# A minibinder against an archaeal MoaD/ThiS family protein

The binder covers a largely hydrophobic face of the target's β-sheet, along with neighbouring loops and the C-terminal tail. The target is a MoaD/ThiS family protein from a Desulfurococcaceae archaeon.

Target sequence: MVRVIYAGALRELAGVAEDVLRLPGGEVGLGELLRRLVVLRPGLALAERVSPMIWVFVNGRQVLPTDSVRVRDGDTVLLMPPLYEGG

Starting binder, 92 residues: GRVILEVRYRGKEVVARADLSGLSKEEEKAKLVEAQSEFVKRMQAVVKESDDDDEDAELEEFFEFSGASNPGLQKQFREFVEDLLFAFKLFR

The two are predicted to dock like this:
Amino acid sequence: MVRVIYAGALRELAGVAEDVLRLPGGEVGLGELLRRLVVLRPGLALAERVSPMIWVFVNGRQVLPTDSVRVRDGDTVLLMPPLYEGG
Amino acid sequence: GRVILEVRYRGKEVVARADLSGLSKEEEKAKLVEAQSEFVKRMQAVVKESDDDDEDAELEEFFEFSGASNPGLQKQFREFVEDLLFAFKLFR
Repeated sequence: MVRVIYAGALRELAGVAEDVLRLPGGEVGLGELLRRLVVLRPGLALAERVSPMIWVFVNGRQVLPTDSVRVRDGDTVLLMPPLYEGG
Repeated sequence: GRVILEVRYRGKEVVARADLSGLSKEEEKAKLVEAQSEFVKRMQAVVKESDDDDEDAELEEFFEFSGASNPGLQKQFREFVEDLLFAFKLFR
């Protein structure tokens, strides 16, 4: 299973602080994982409105959302918007 | 103006700064993102060096961006740092 942590405004959008997801094949591509999270937590579809950029960390390593990264059972994924001031 | 992200955590100071003089608004925002990325890397290193889970560790923060440093911004920055600490302790 994979643990997903929602930080900052993403916590309010998702409605939960974290999710634990089953990976039927033991792994999944990062892009597909992110798509599944939006299906599970529809409020995450609004993330681009509240932040033009979302940081992704897999086991503490920062990755781009578009990287061809595999997420495996036992991994922890952090989704974090950077700080934005109102300007 | 300038950007400053600064915390004191477990007796260590984590700082990222950048000068915004002469920059457009777009360039200032890019500098803010860069400074935050540097701060995050430094903060993660401090958390990795701290093997205990002292949840009572004191956290003192300061955030400034383009001359703004009001209490609302400090609260947003503190919440940002607290989220980092929670997640990075799990990554250890």

Every structure and outcome here comes from computer prediction, not from experiment.

The binder's first helix lies over target Met53, Trp55 and Phe57. Its second helix runs from target Leu83 past Met80 to Leu78, and its third strand meets the tail. Each variant adds swaps to the best design so far, and they are discarded unless noted as kept. Swapped residues always belong to the binder.

## Leu84 to Met, Phe91 to Leu

Both sit in the second helix: Leu84 against target Met80, and Phe91 against target Phe57, Asn59, Gly60, Thr76 and Leu78. Predicted binding is worse than that of the starting design. Met84 keeps its contact, but Leu91 reaches only Asn59 and Thr76, perhaps leaving this patch underfilled.

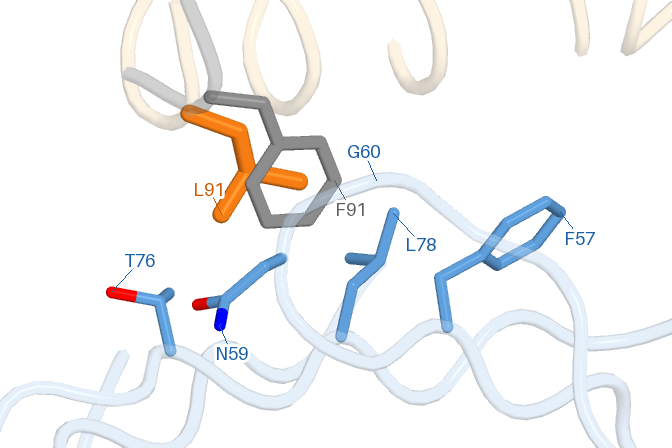
Phe91 to Leu near target Phe57, Asn59 and Thr76, with the old side chain gray, the new one orange and target residues blue. In every panel, a dashed line is a polar contact in that particular model; only those that persist from model to model count as bonds in the text.

## Val33 to Ile, Gln44 to His, Phe80 to Ile

In the first helix, Val33 touches target Met53 and Gln44 hydrogen-bonds to target Gly60's backbone. In the second, Phe80 rests on target Trp55, Met80 and Leu83. This variant is predicted to bind far less strongly. It yields no reliable complex, so contacts cannot explain the drop.

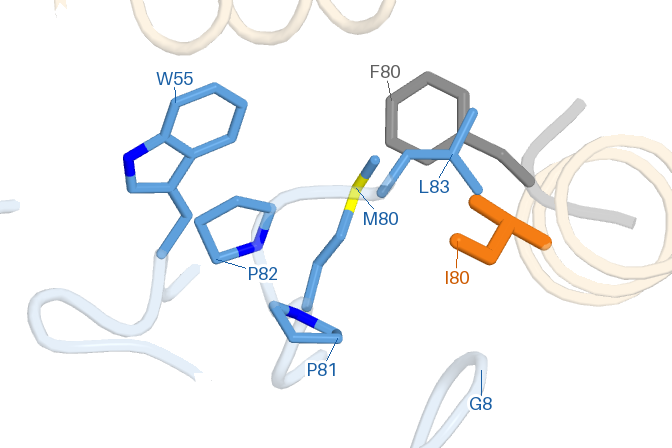
Phe80 to Ile near target Trp55, Met80 and Leu83.

## Phe63 to Met, Phe86 to Leu

Phe63, in the third strand, touches target Leu83; Phe86, in the second helix, touches target Ile5. The prediction is a loss in affinity. Met63 still meets Leu83, but the shorter Leu86 finds no lasting partner, which may contribute.

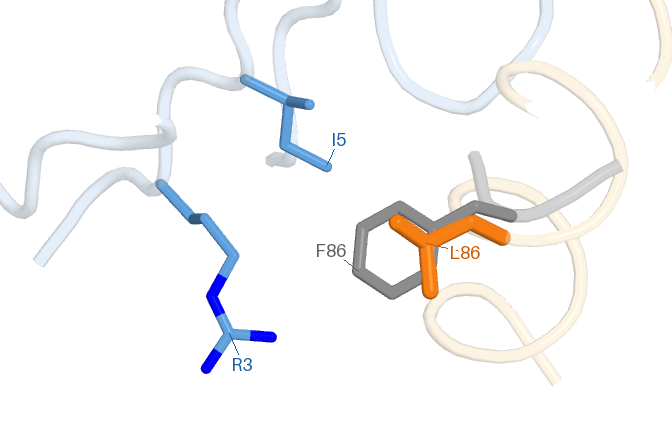
Phe86 to Leu near target Arg3 and Ile5.

## Phe80 to Trp, Ala87 to Tyr

Phe80 lies on target Trp55, Met80 and Leu83, while Ala87, two turns along, reaches only target Leu78. These swaps favorably shift predicted binding, and both are kept.

Trp80 adds target Pro82 and a hydrogen bond to target Pro81's backbone. Tyr87 spreads over target Phe57, Gly60, Thr76 and Leu78, hydrogen-bonding to the backbone of Phe57, Asn59, Gly60 and Thr76. Each ring pairs a broad surface with a polar group, which plausibly suits hydrophobic patches edged by exposed backbone. Their separate shares are unknown.

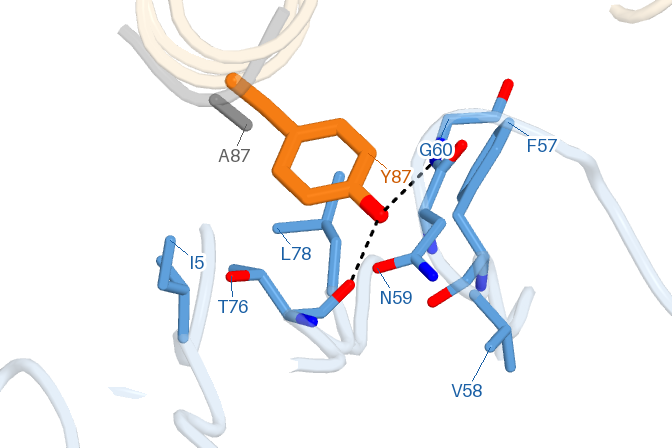
Ala87 to Tyr near target Phe57, Asn59, Gly60, Thr76 and Leu78.

## Leu32 to Tyr, Leu84 to Phe

Leu32, in the first helix, touches target Tyr84, and Leu84 touches target Met80. Applied to the best design so far, the pair strongly disfavors modelled binding. Yet Tyr32 adds packing and a backbone hydrogen bond with target Leu83, and Phe84 retains Met80. Crowding is possible, but the contacts do not explain the loss.

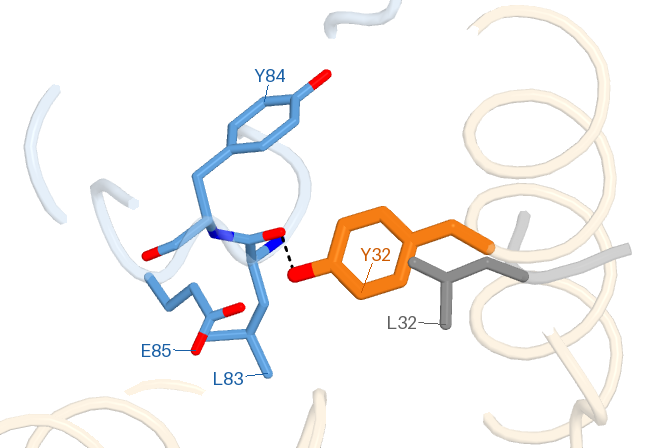
Leu32 to Tyr near target Leu83 and Tyr84.

## Asp83 to Asn, Phe88 to Tyr

In the second helix, Asp83 touches target Ala7, hydrogen-bonds to target Gly8's backbone and forms a salt bridge with target Arg11. Phe88 rests on target Phe57. Carrying these swaps, the binder is predicted to bind much worse. Asn83 keeps only Ala7, and Tyr88 shifts to target Gly60. Losing the negative charge opposite Arg11 is a likely cause, though untested alone.

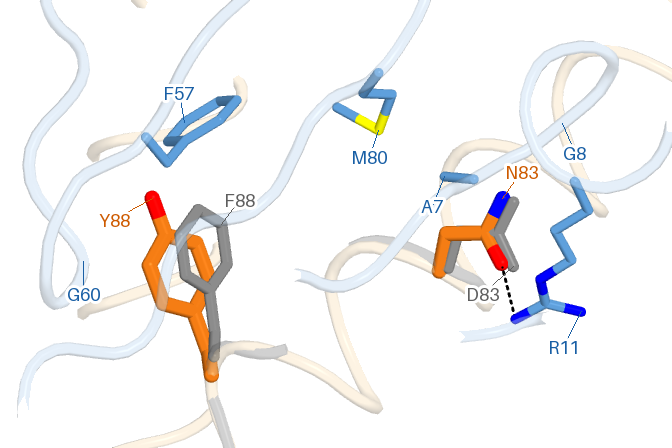
Asp83 to Asn and Phe88 to Tyr near target Gly8, Arg11, Phe57 and Gly60.

## Gln76 to Tyr, Phe88 to Pro

Gln76, in the second helix, grazes target Leu83, and Phe88 touches target Phe57. Predicted binding is far worse than that of the best design so far, and the complex cannot be placed with confidence. Proline lacks the backbone NH that helices rely on, so it may distort this one.

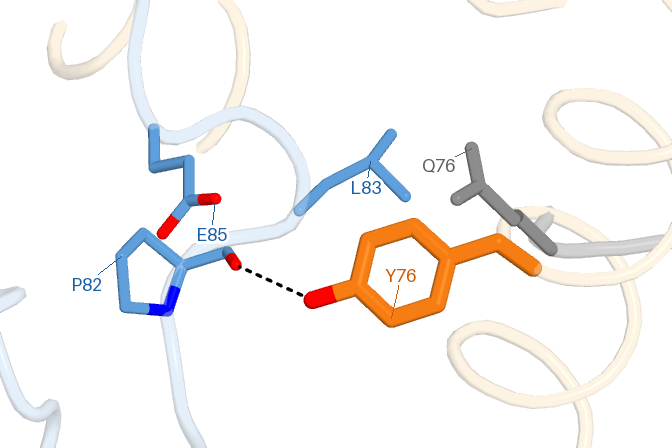
Gln76 to Tyr near target Pro82, Leu83 and Glu85.

## Leu5 to Trp, Phe91 to Tyr

Leu5, in the first strand, brushes target Leu83. Phe91 now touches target Asn59, Gly60 and Thr76. This variant is expected to bind less strongly. Trp5 stays marginal, while Tyr91 gains hydrogen bonds to Asn59 and Thr76. The contacts leave the loss unexplained: extra hydrogen bonds guarantee nothing.

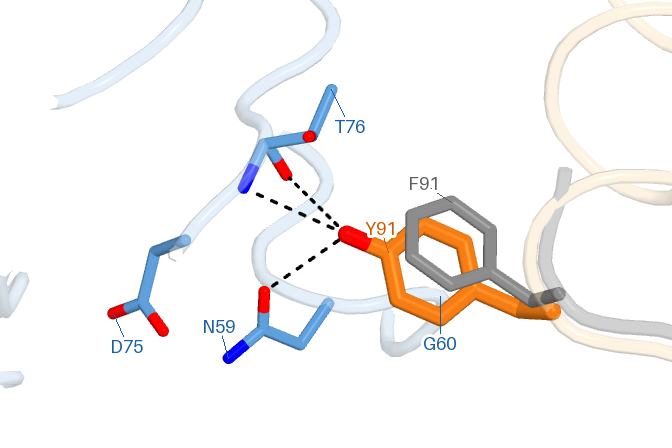
Phe91 to Tyr near target Asn59, Gly60 and Thr76.

## Ser37 to Gln, Trp80 to Phe, Tyr87 to Ala

Ser37, in the first helix, skims target Trp55 and Gln62. The other swaps restore the starting residues at Trp80 and Tyr87, which bond to the target backbone around Pro81 and Gly60. The computed result is a loss in affinity. Gln37 settles against Trp55, but those backbone bonds vanish and Ala87 reaches only target Leu78, presumably undoing the earlier gain.

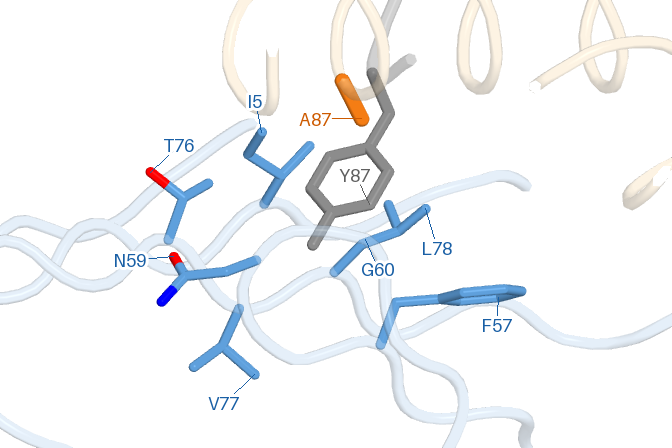
Tyr87 to Ala near target Phe57, Gly60, Thr76 and Leu78.

## Ser37 to Ala, Tyr87 to Met

Ser37 lies at the fringe of target Trp55 and Gln62; Tyr87 both packs and hydrogen-bonds around target Gly60. Together the swaps shift predicted binding very unfavorably. Ala37 remains peripheral. Met87 covers target Phe57, Gly60 and Leu78 without hydrogen bonds, and Trp80 loses its bond to target Pro81. Hydrophobic bulk alone seems insufficient at 87.

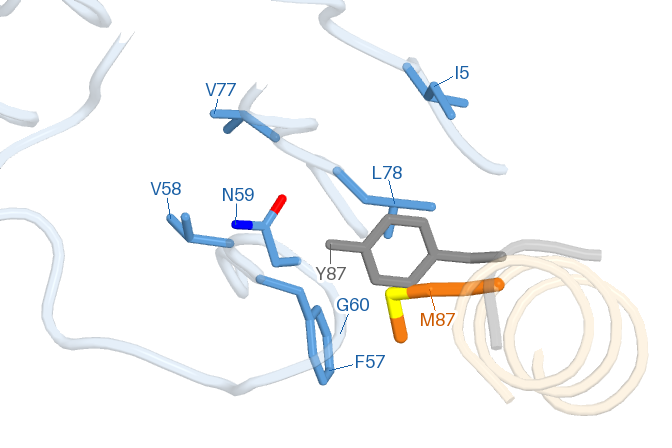
Tyr87 to Met near target Phe57, Gly60 and Leu78.

## Gln44 to Leu, Trp80 to Leu, Phe91 to His

Gln44 bonds to target Gly60's backbone, Trp80 spans target Trp55 and Met80 through Leu83, and Phe91 touches target Asn59, Gly60 and Thr76. The combination disfavors modelled binding. His91 preserves its contacts, but Leu44 loses hold and Leu80 keeps only Met80 and Leu83. Neither leucine side chain can hydrogen-bond, a plausible cost.

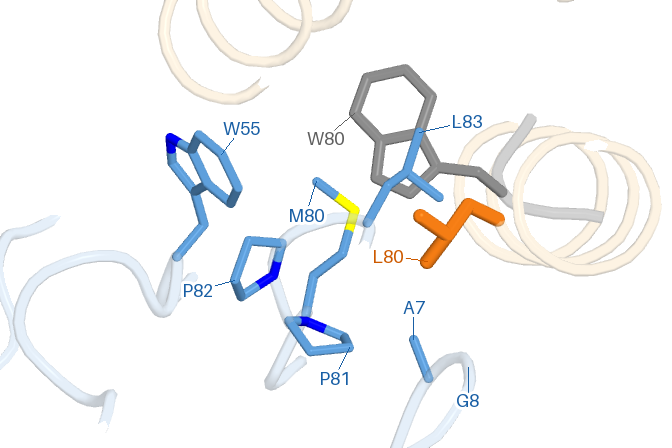
Trp80 to Leu near target Trp55, Met80, Pro81 and Leu83.

## Val33 to Ala, Leu90 to Val

Val33 touches target Met53, and Leu90, near the second helix's end, grazes target Arg3, Ile5 and Thr76. With these swaps, the binder is expected to bind worse than the best design so far. Val90 leans on Arg3, while Ala33 appears too short to reach Met53.

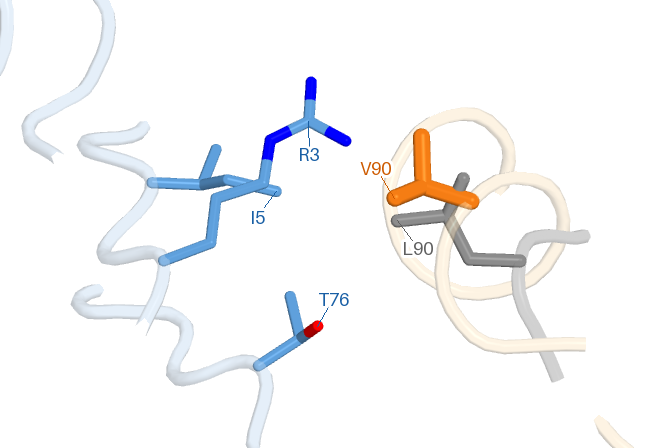
Leu90 to Val near target Arg3, Ile5 and Thr76.

## Tyr87 to Phe, Leu90 to Val

Tyr87 bonds to the target backbone around Gly60, and Leu90 lightly touches target Arg3, Ile5 and Thr76. Predicted binding is far worse than that of the best design so far.

Val90 only brushes Arg3. Phe87 preserves the ring's packing but none of its hydrogen bonds, and Trp80's bond to target Pro81 goes too. Val90 also appears in the milder loss just before, so the missing hydroxyl is the stronger suspect. Covering backbone polar groups without bonding to them may cost more than leaving them open, as alanine does.

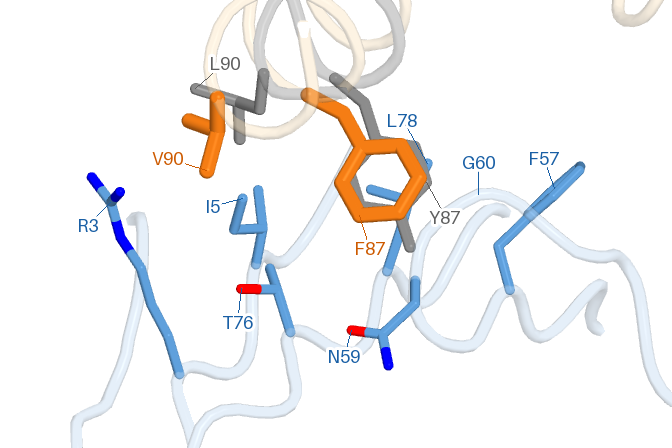
Tyr87 to Phe and Leu90 to Val near target Arg3, Phe57, Gly60 and Thr76.

## Phe63 to Leu, Leu84 to Ala, Phe91 to Met

Phe63 touches target Leu83, Leu84 touches target Met80, and Phe91 lies by target Asn59, Gly60 and Thr76. This variant is predicted to bind less strongly. Ala84 and Met91 keep their partners, but Leu63 loses Leu83, and binder Gln36 and Trp80 lose their bonds to target Leu83 and Pro81. The modelled grip on the tail may be loosening.

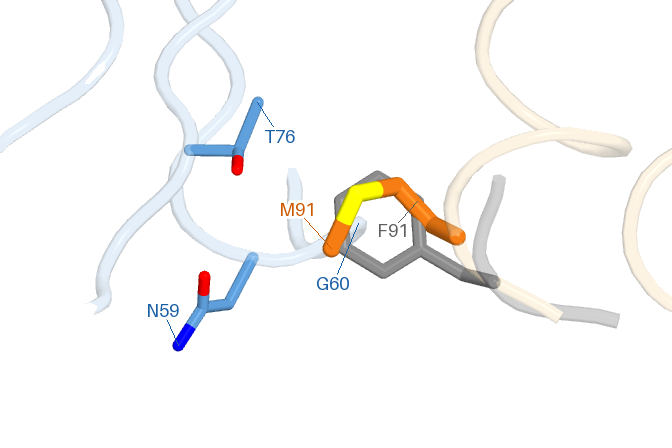
Phe91 to Met near target Asn59, Gly60 and Thr76.

## Leu5 to Val, Gln36 to Tyr

Leu5 skims target Leu83. Gln36, in the first helix, touches target Trp55, Pro82 and Leu83 and bonds to the backbone of target Leu83 and Tyr84. The prediction is a large loss in affinity. Val5 stays marginal, while Tyr36 loses Pro82 and the hydrogen bonds. Glutamine's slim amide probably fits the tail backbone in a way the ring cannot.

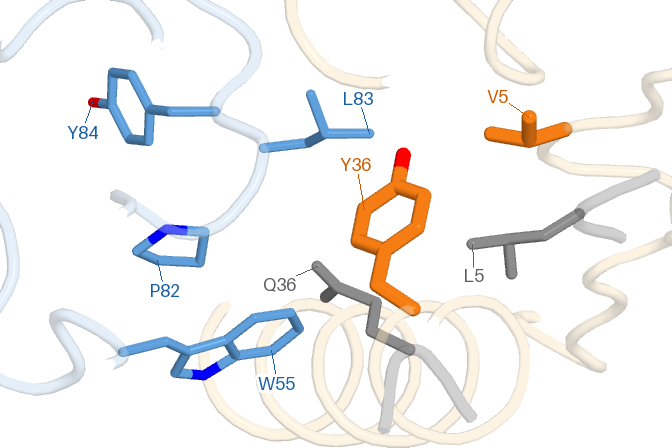
Gln36 to Tyr and Leu5 to Val near target Trp55, Pro82, Leu83 and Tyr84.

## Lys29 to Arg, Phe91 to Leu

Lys29, in the first helix, has no consistent partner, and Phe91 touches target Asn59, Gly60 and Thr76. The pair favorably shifts predicted binding, and both are kept.

Arg29 also lacks a consistent partner, Leu91 touches only Asn59, and binder Leu90 settles on target Arg3. These contacts offer no clear explanation. Leu91 appeared in a losing variant earlier; with Tyr87 now filling the neighbouring patch, a ring at 91 may be dispensable.

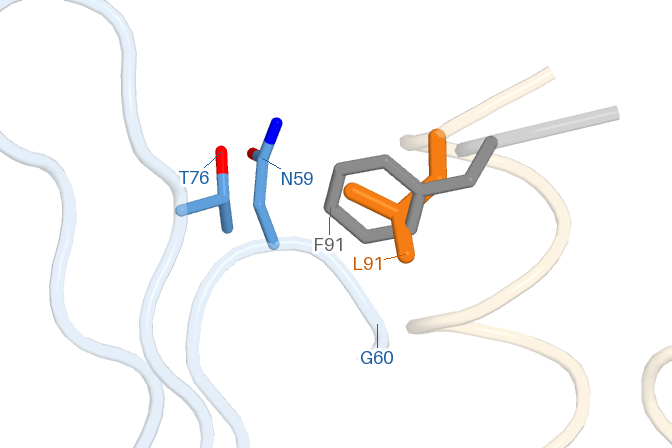
Phe91 to Leu near target Asn59, Gly60 and Thr76.

## Val33 to Met, Leu84 to Val

Val33 now touches target Met53 and Trp55, and Leu84 touches target Met80. Applied to the best design so far, these swaps are about neutral for predicted binding. Met33 extends to target Pro82, and Val84 retains Met80. Both positions may tolerate the change, or their effects may cancel.

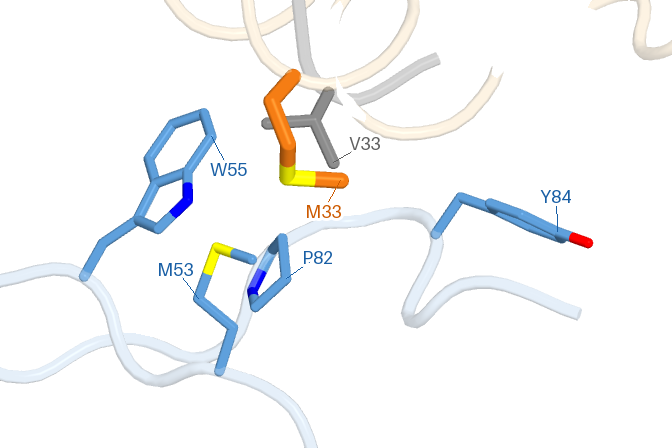
Val33 to Met near target Met53, Trp55 and Pro82.

## Phe65 to His, Leu90 to Asn

Phe65, in the third strand, grazes target Glu85, and Leu90 rests on target Arg3. Carrying these swaps, the binder is predicted to bind worse. His65 loses contact, while Asn90 adds a hydrogen bond to Arg3. Water competes for such surface bonds, so this one may not repay the lost hydrophobic surface.

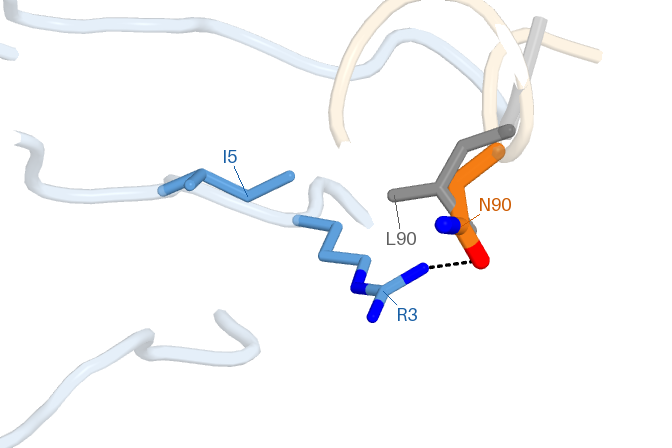
Leu90 to Asn near target Arg3 and Ile5.

## Val33 to Leu, Phe65 to Tyr, Leu73 to Met

Val33 touches target Met53 and Trp55, Phe65 brushes target Glu85, and Leu73, in the second helix, has no regular target contact. Predicted binding is better than that of the best design so far, and all three are kept.

Leu33 adds target Pro82 and Tyr65 packs against Glu85, while Met73 stays off the interface and Trp80 loses target Trp55. Closer packing along the tail may help, but Met33 also reached Pro82 without a net gain, so no single swap earns the credit.

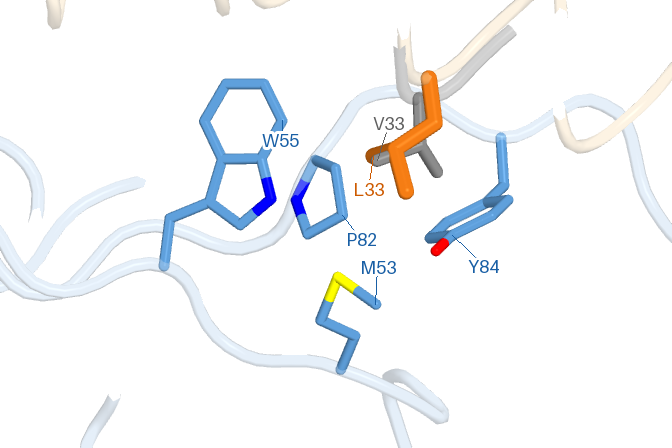
Val33 to Leu near target Met53, Trp55 and Pro82.

## The final design

This last variant is the best overall: GRVILEVRYRGKEVVARADLSGLSKEEERAKLLEAQSEFVKRMQAVVKESDDDDEDAELEEFFEYSGASNPGMQKQFREWVEDLLFYFKLLR

It carries Arg29, Leu33, Tyr65, Met73, Trp80, Tyr87 and Leu91, and is predicted to bind far better than the starting design. Its interface is modelled with confidence, and Arg29 now bonds to target Gly87's backbone.

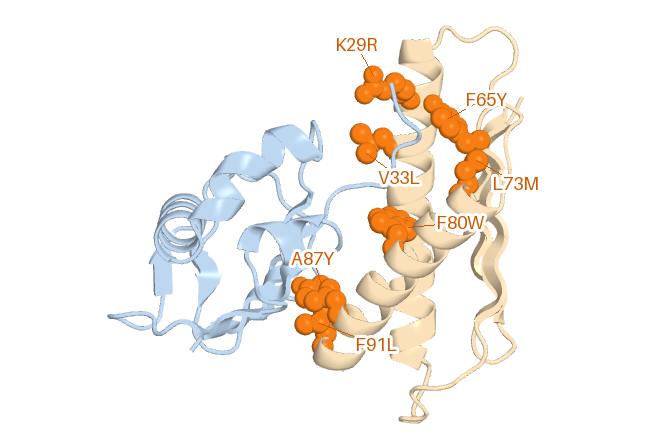
The whole final complex, with the target pale blue, the binder pale orange and side chains that differ from the start as orange spheres.

## What this target wants from a binder

The predictions favor hydrophobic packing combined with hydrogen bonds to exposed target backbone. The best-supported choice is tyrosine at binder position 87, covering target Phe57 and Leu78 while bonding around Gly60. They also favor tryptophan at 80 by target Met80 and Pro81, glutamine at 36 against the tail backbone, and aspartate at 83 opposite target Arg11.

Around these, the favored design places medium aliphatic side chains at 32, 33, 84, 90 and 91, and aromatic rings at 63, 65, 77 and 86. Because swaps come in groups, these preferences remain inferences.

The predictions argue against phenylalanine or methionine at 87, removing the charge at 83, tyrosine at 36, proline within the second helix, and enlarging 32 and 84 together. An added contact is not enough: several variants gain hydrogen bonds and still lose predicted affinity.